The site on this target, an AAA domain-containing protein from Kribbella, posed a problem of mixed chemistry. Its helices and strands placed aliphatic side chains beside acidic and basic ones, so a binder had to cover nonpolar surface while accommodating charges of both signs. The binder was a nanobody of 122 residues. All structures were computed, as was every judgement of whether binding rose, fell or held steady; nothing was measured.

Target sequence: MTDGPLLIVLTGLPYCGKTTLARALEQEGATVVELDHINRERGFRIEDGVPMAEWPETIRQAEVRIAQSGAEVVVLSWVNPSERDRQRWRDFASARGMRHLVVYLAADQELLDARRSAAVAAPDRHMLSDKVLQRVQRRFQPPTDALVLDATWSTRKQAELVTAAL

Starting nanobody: QVQLQESGGGLVQAGGSLRLSCAASGTTSNIYTMGWYRQAPGKERELVASITLGGITKYADSVKGRFTISRDNAKNTVYLQMNSLKPEDTAVYYCAVSSRLLVYRARDYDYWGQGTQVTVSS

Here is the predicted structure of the unmutated complex.
Amino acid sequence: MTDGPLLIVLTGLPYCGKTTLARALEQEGATVVELDHINRERGFRIEDGVPMAEWPETIRQAEVRIAQSGAEVVVLSWVNPSERDRQRWRDFASARGMRHLVVYLAADQELLDARRSAAVAAPDRHMLSDKVLQRVQRRFQPPTDALVLDATWSTRKQAELVTAAL
Amino acid sequence: QVQLQESGGGLVQAGGSLRLSCAASGTTSNIYTMGWYRQAPGKERELVASITLGGITKYADSVKGRFTISRDNAKNTVYLQMNSLKPEDTAVYYCAVSSRLLVYRARDYDYWGQGTQVTVSS
Repeated sequence: MTDGPLLIVLTGLPYCGKTTLARALEQEGATVVELDHINRERGFRIEDGVPMAEWPETIRQAEVRIAQSGAEVVVLSWVNPSERDRQRWRDFASARGMRHLVVYLAADQELLDARRSAAVAAPDRHMLSDKVLQRVQRRFQPPTDALVLDATWSTRKQAELVTAAL
Repeated sequence: QVQLQESGGGLVQAGGSLRLSCAASGTTSNIYTMGWYRQAPGKERELVASITLGGITKYADSVKGRFTISRDNAKNTVYLQMNSLKPEDTAVYYCAVSSRLLVYRARDYDYWGQGTQVTVSS
């Protein structure tokens, strides 16, 4: 039997479906820590971008929330753009005896564009400006050590593959 | 409101084969993951194999290459083909099913069968 709490670290470009997968797991009892949510609580307007100098504090607050959650399953939702960011979460989990899995939702540009266009009508998300989106896309380093999920798959299929990797 | 009925257990000589079956009945529309667990005397219940609605499988290292899990979604039935059986495979085998998206521990399974004994003699 697998013991200890589980940290699922989502990575992927904006509009790849991280929030959808995270919400589905939350409905089944996972605790979701979303860095965009923390940034909003800190007073930033996500659609205009958050200054690069502010991210260390947001990450620190996410770490505190995970450490204090007491949850059996935590889903960390953020772009996680670099290998250093993703390795930080692996190190964080290991230091606390948490099992961890880094999950990359892979999407091509056509899919991301289509989903961004569809999100304009959605009340639960503000549109990133073109400048912010392009900056995030330019900085994103596709992971080389992660569970890769196709962003076009249903949430159920994505969750089945996460289950198989655990 | 799901009931599970295992069948196919019994006594077999080492090197032999058995096929376990487990039929789910009742409110079965949301069964996503089906699996087999086993428990030997004095040991904790351990995963043998699982299979998702989409056919994705997982096996314990100790049974890889010898056991094959499969399912018939129309009948809500899961099977475990056990080949090259060893005395160490002796245990009570339990069918389990889950409606959850994320299933990686025994506690993630919502319903359990009564178990069927498998005994492998040397």

Residues were numbered sequentially along each chain, without an antibody scheme. In the starting model, the binder's CDR2 lay against target residues Glu160 and Leu161, with Lys58 reaching Ala164 and the backbone of Leu166. CDR3 covered helical and strand surfaces and formed salt bridges from Arg105 and Arg107 to the target's Glu72. Each step made a substitution in the template, meaning the best design so far.

The first step, T52S, altered a CDR2 threonine that hydrogen-bonded to and packed against the target's Glu160. In complex with the target, the variant was predicted to have enhanced affinity, and it became the template. Ser52 kept both interactions, so the contacts did not explain the gain, although they suggested that the methyl group was dispensable.

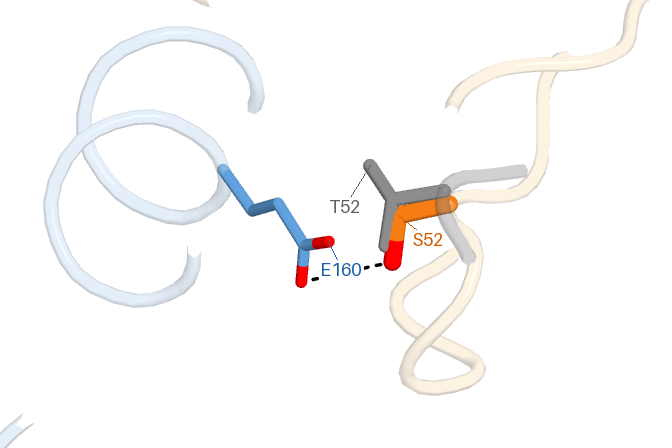
T52S beside Glu160, with the old side chain in gray, the new one in orange and target residues in blue. These views use one predicted model apiece and draw its polar contacts as dashes; the text follows the consensus of the predictions, so the two can differ.

G54D added a side chain where a CDR2 glycine only grazed the target's Glu160. Carrying it, the nanobody was predicted to be a stronger binder than the template, and the substitution was kept. Asp54 formed a salt bridge with the target's Arg156 and packed against Glu160. The new ion pair presumably outweighed repulsion between the neighbouring carboxylates.

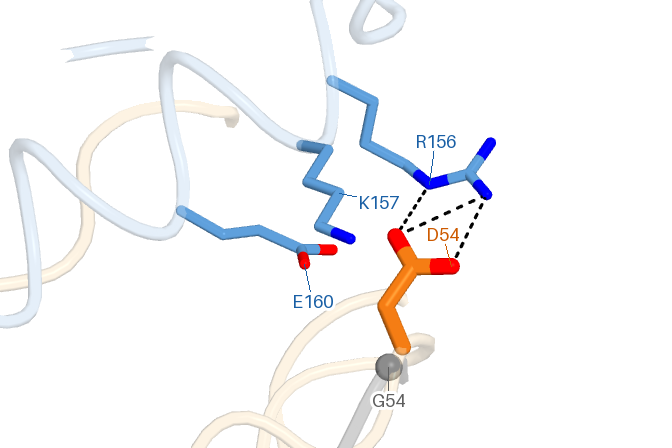
G54D with target residues Arg156, Lys157 and Glu160.

V103M lengthened a CDR3 valine whose backbone hydrogen-bonded to the target's Thr163. The computed effect was strongly unfavorable. Met103 kept that bond and added packing on Thr163, but the binder's Lys58 lost its hydrogen bond to the target's Leu166 backbone. The longer side chain may have disturbed the seating of the nanobody.

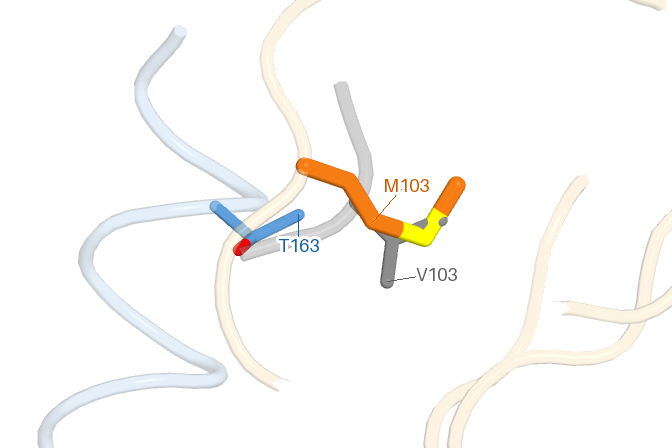
V103M with target residue Thr163.

D54E extended the aspartate that paired with the target's Arg156 and lay against Glu160. The change was predicted to reduce affinity. Glu54 packed on the target's Lys157 and gave up the salt bridge while staying near the like charge of Glu160, and the binder's Leu53 lost contact with Arg156. An extra methylene apparently left the acid with its penalty but without its partner.

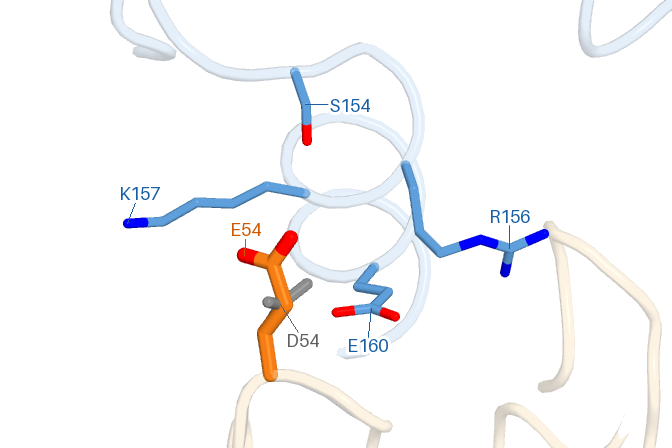
D54E among target residues Ser154, Arg156, Lys157 and Glu160.

Y104F removed the hydroxyl from a CDR3 tyrosine resting on the target's Leu6 and Leu166. This variant was expected to bind much as the template did, and was not adopted. Phe104 retained both leucines and also reached the target's Val73, suggesting that the hydroxyl contributed little on this nonpolar patch.

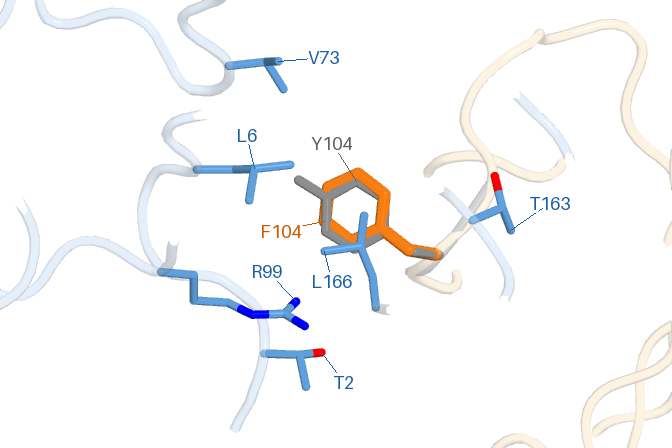
Y104F with nearby target residues, including Leu6, Val73 and Leu166.

L53S shortened a CDR2 leucine that, in the template, packed on the target's Arg156. The modelled effect on binding was unfavorable. Ser53 left the arginine and only brushed Glu160, probably because it was too short to cover the arginine's aliphatic stem.

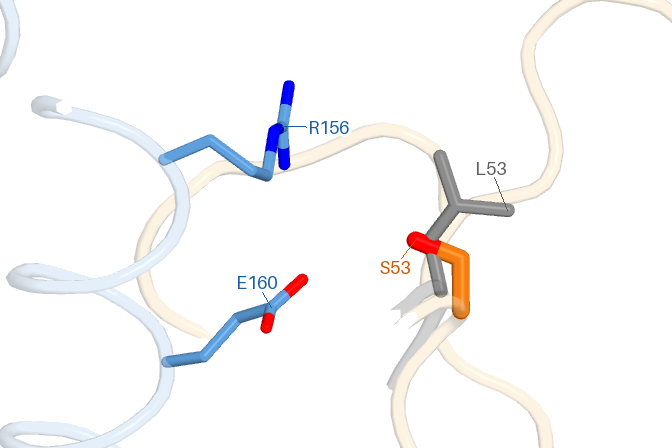
L53S with target residues Arg156 and Glu160.

L101K placed a charge in CDR3, where leucine packed on the target's Ala24, Leu25, Glu28, Arg156 and Ala159 and made backbone hydrogen bonds to Glu28 and Thr163. The substitution was predicted to reduce affinity sharply. No reliable pose emerged, so new contacts could not be assigned. Burying an ammonium group between these helices was plausibly costly.

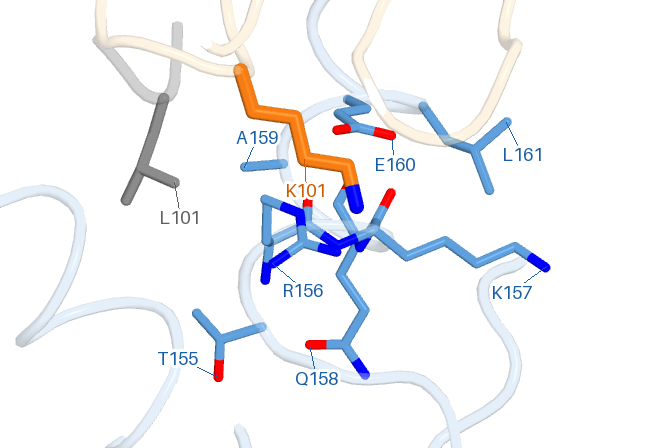
L101K laid onto the earlier design's pose, with target residues Thr155 to Leu161.

L101R replaced the same enclosed leucine with arginine. Carrying it, the nanobody was expected to be a far weaker binder than the template. Again the complex could not be modelled with confidence. The target's Glu28 was a conceivable partner, but a long cation seemed ill suited to the space leucine had filled.

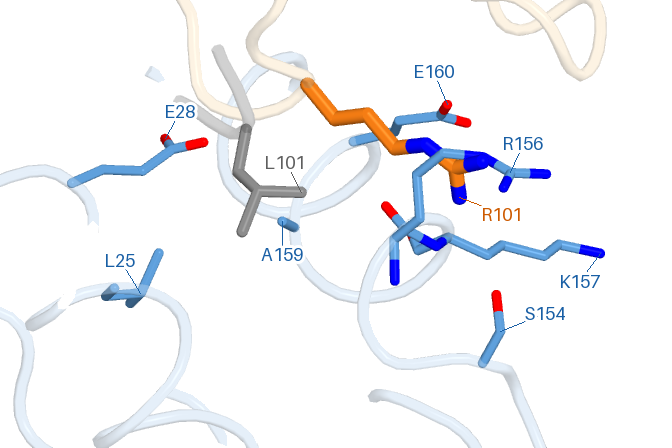
L101R laid onto the earlier design's pose, with target residues including Leu25, Glu28, Arg156 and Glu160.

L101F exchanged that leucine, with its contacts on both helices, for a nonpolar ring. The prediction was strongly unfavorable. Phe101 kept the backbone bonds and packed on the target's Glu28, Ala159 and Glu160, but left Ala24, Leu25 and Arg156. The binder's Arg100 and Leu102 gained contact with Glu28, while Val103 lost its bond to Thr163. Shape therefore appeared to matter as well as hydrophobicity.

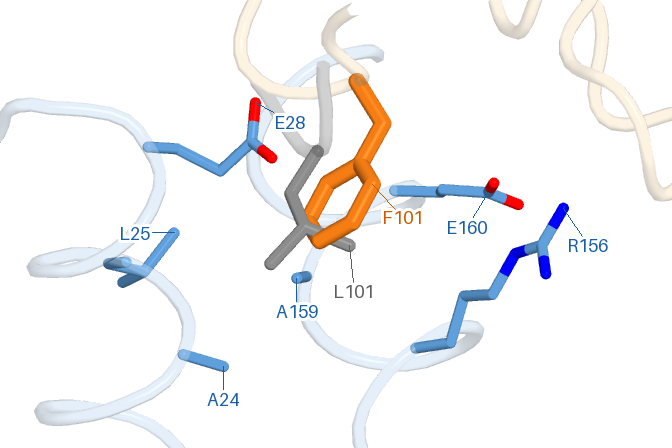
L101F with target residues Ala24, Leu25, Glu28, Arg156, Ala159 and Glu160.

L101Y put a phenolic ring in place of the leucine lodged against the target's Ala24, Leu25 and Ala159. It was computed to be a severely affinity-reducing change. The pose was too uncertain to interpret, but the results at this position together implied a pocket suited to a compact aliphatic group.

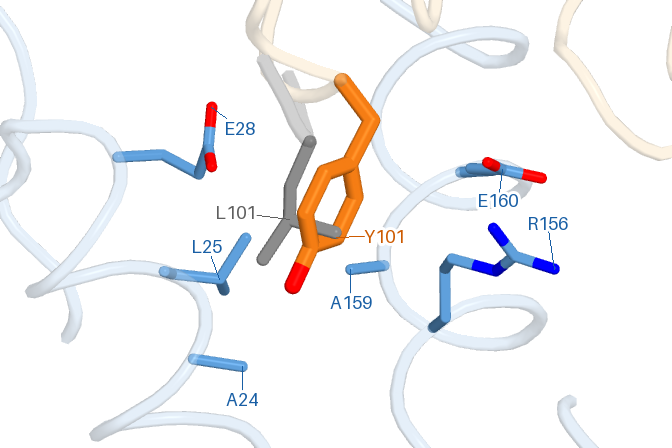
L101Y with target residues Ala24, Leu25, Glu28, Arg156, Ala159 and Glu160.

L102I moved the branch point of the adjacent CDR3 leucine, which packed on the target's Leu25 and Val162. The variant was predicted to be a weaker binder than the template. Ile102 kept Leu25 but traded Val162 for Ala159, and the binder's Lys58 picked up contact with Ala164. Branching nearer the backbone may have fitted this surface less well.

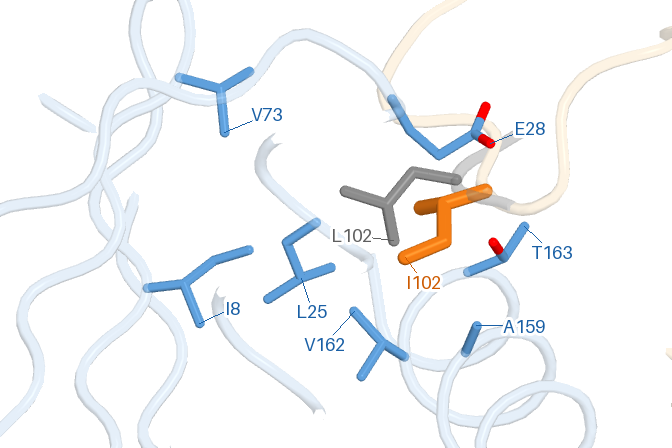
L102I with target residues including Leu25, Ala159 and Val162.

Y104L substituted an aliphatic group for the ring lying on the target's Leu6 and Leu166. It had essentially no computed effect on binding, and tyrosine was retained. Leu104 touched only Leu166, and the binder's Leu101 lost its backbone bond to Thr163. Aromaticity did not seem to be required here.

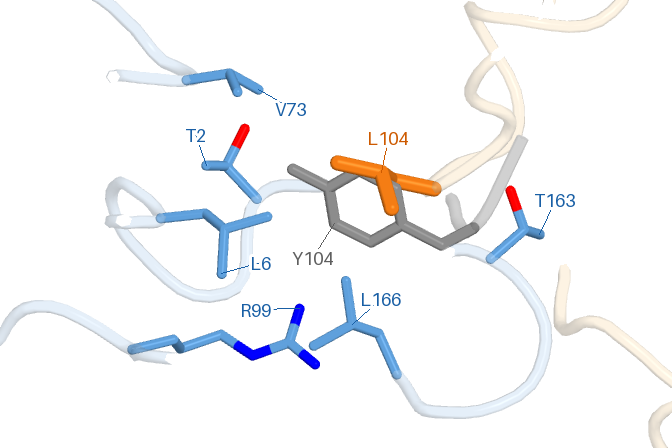
Y104L with target residues including Leu6, Thr163 and Leu166.

Y32N altered a CDR1 tyrosine that had packed on the target's Arg156 at the start but made no steady contact in the current template. The change was predicted to enhance affinity and was carried forward. Asn32 only skimmed Arg156, while the binder's Lys58 gained packing on the target's Ala164. These small differences offered no clear explanation, though removing an idle ring might have eased the fit.

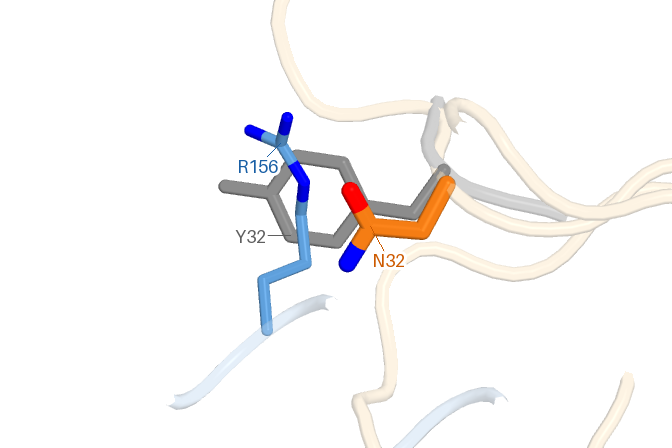
Y32N with target residue Arg156.

D54R reversed the charge of the residue bridged to the target's Arg156 and adjacent to Glu160. With it, the nanobody was expected to bind far more weakly than the template. Arg54 formed a salt bridge with Glu160 and packed on Arg156, Lys157 and Glu160. That bridge presumably could not repay the loss of the original pair and the placement of a cation beside basic residues.

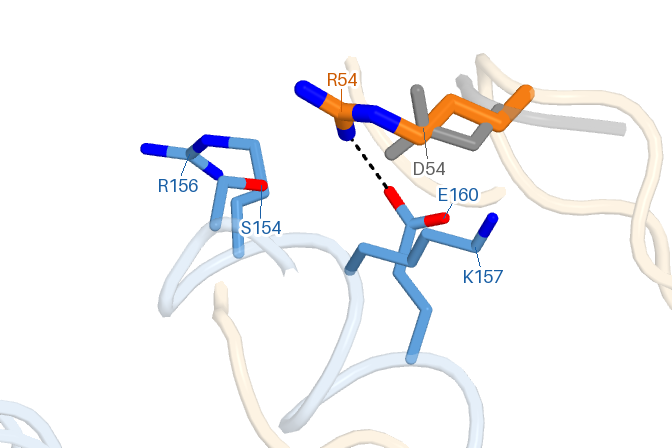
D54R among target residues Ser154, Arg156, Lys157 and Glu160.

L53K introduced lysine in place of the leucine covering the target's Arg156. The calculation indicated little effect on binding, and the template stood. Lys53 lay near the like charge of Arg156 without the former packing. The contacts did not account for this tolerance; perhaps a long, flexible chain could turn its charge toward solvent.

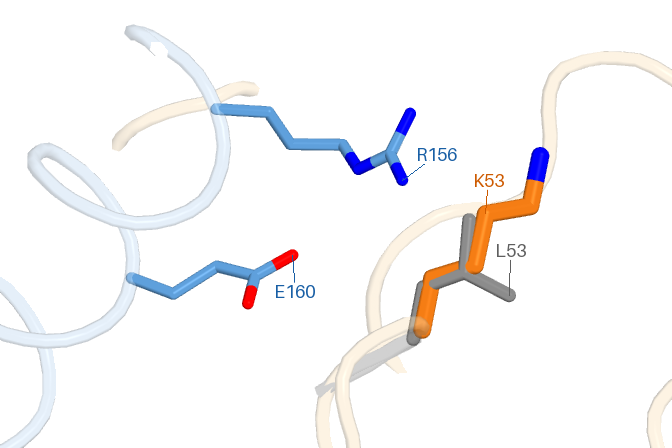
L53K with target residues Arg156 and Glu160.

L53D gave the opposite charge to the same position over the target's Arg156. This was predicted to reduce affinity greatly. Asp53 formed a salt bridge with Arg156, to which the binder's Asn32 also hydrogen-bonded, but Leu101 lost the target's Ala24 and Leu102 lost Val162. The polar gains may have come at the expense of CDR3 packing. As with serine, a short polar residue served poorly here.

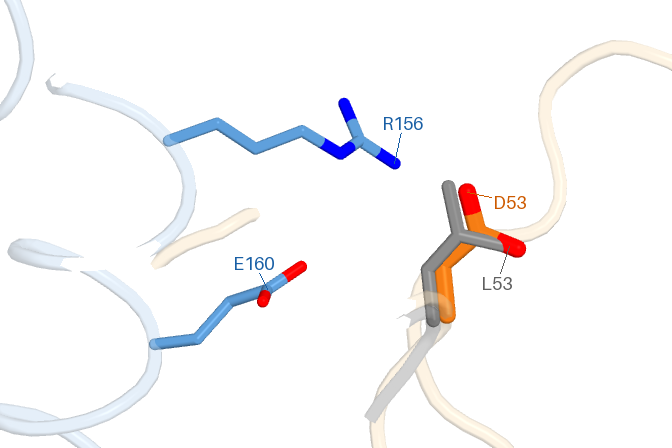
L53D with target residues Arg156 and Glu160.

Y104L was then made in the template containing Asn32, where the tyrosine still rested on the target's Leu6 and Leu166. The variant was predicted to bind about as well as the template and was not kept. Leu104 now touched both leucines. The binder's Arg100 packed on Glu28 and hydrogen-bonded to its backbone, while Leu101 again lost its bond to Thr163. The patch appeared to accept differing nonpolar shapes.

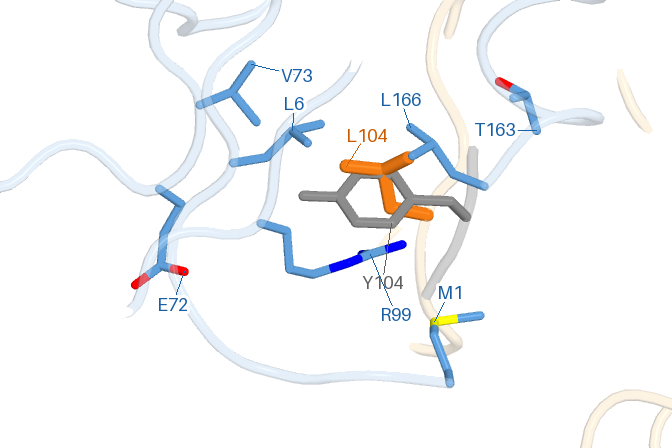
Y104L with target residues including Leu6, Glu72, Thr163 and Leu166.

S52A removed the serine hydroxyl that hydrogen-bonded to the target's Glu160. The predicted effect was strongly unfavorable, and no dependable pose was obtained. Since threonine and serine had both supported the complex, the hydroxyl probably anchored CDR2 to this carboxylate.

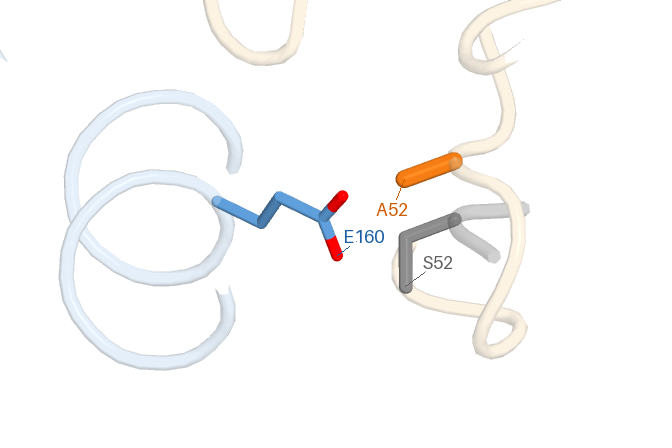
S52A with target residue Glu160.

The best design overall carried Y32N/T52S/G54D. It was predicted to bind far better than the starting nanobody, although its interface was modelled with only moderate confidence.

Final nanobody: QVQLQESGGGLVQAGGSLRLSCAASGTTSNINTMGWYRQAPGKERELVASISLDGITKYADSVKGRFTISRDNAKNTVYLQMNSLKPEDTAVYYCAVSSRLLVYRARDYDYWGQGTQVTVSS

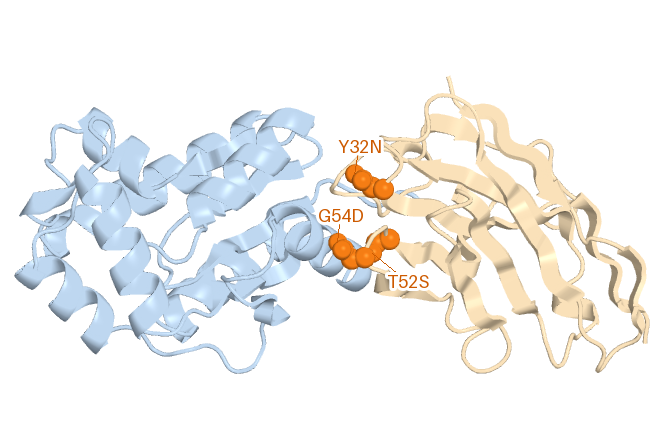
The final complex, with the target in pale blue, the binder in pale orange and side chains differing from the start as orange spheres.

Taken together, the predictions favored precisely sized polar groups in CDR2: a small hydroxyl at binder position 52 for the target's Glu160, and aspartate at 54 for Arg156. Position 53 preferred a longer chain, leucine or lysine, and asparagine surpassed tyrosine at 32. In CDR3 they favored leucine at 101 between the helices, leucine at 102 against the target's Val162, and valine at 103 beside Thr163, while 104 accepted tyrosine, phenylalanine or leucine. The binder's Ile56, Lys58, Arg105 and Arg107 also contributed contacts but were never varied. The predictions argued against charged or aromatic residues at 101, isoleucine at 102, methionine at 103, loss of the hydroxyl at 52, short polar residues at 53, and glutamate or arginine at 54, and they gave no support to gaining a salt bridge at the cost of existing nonpolar packing.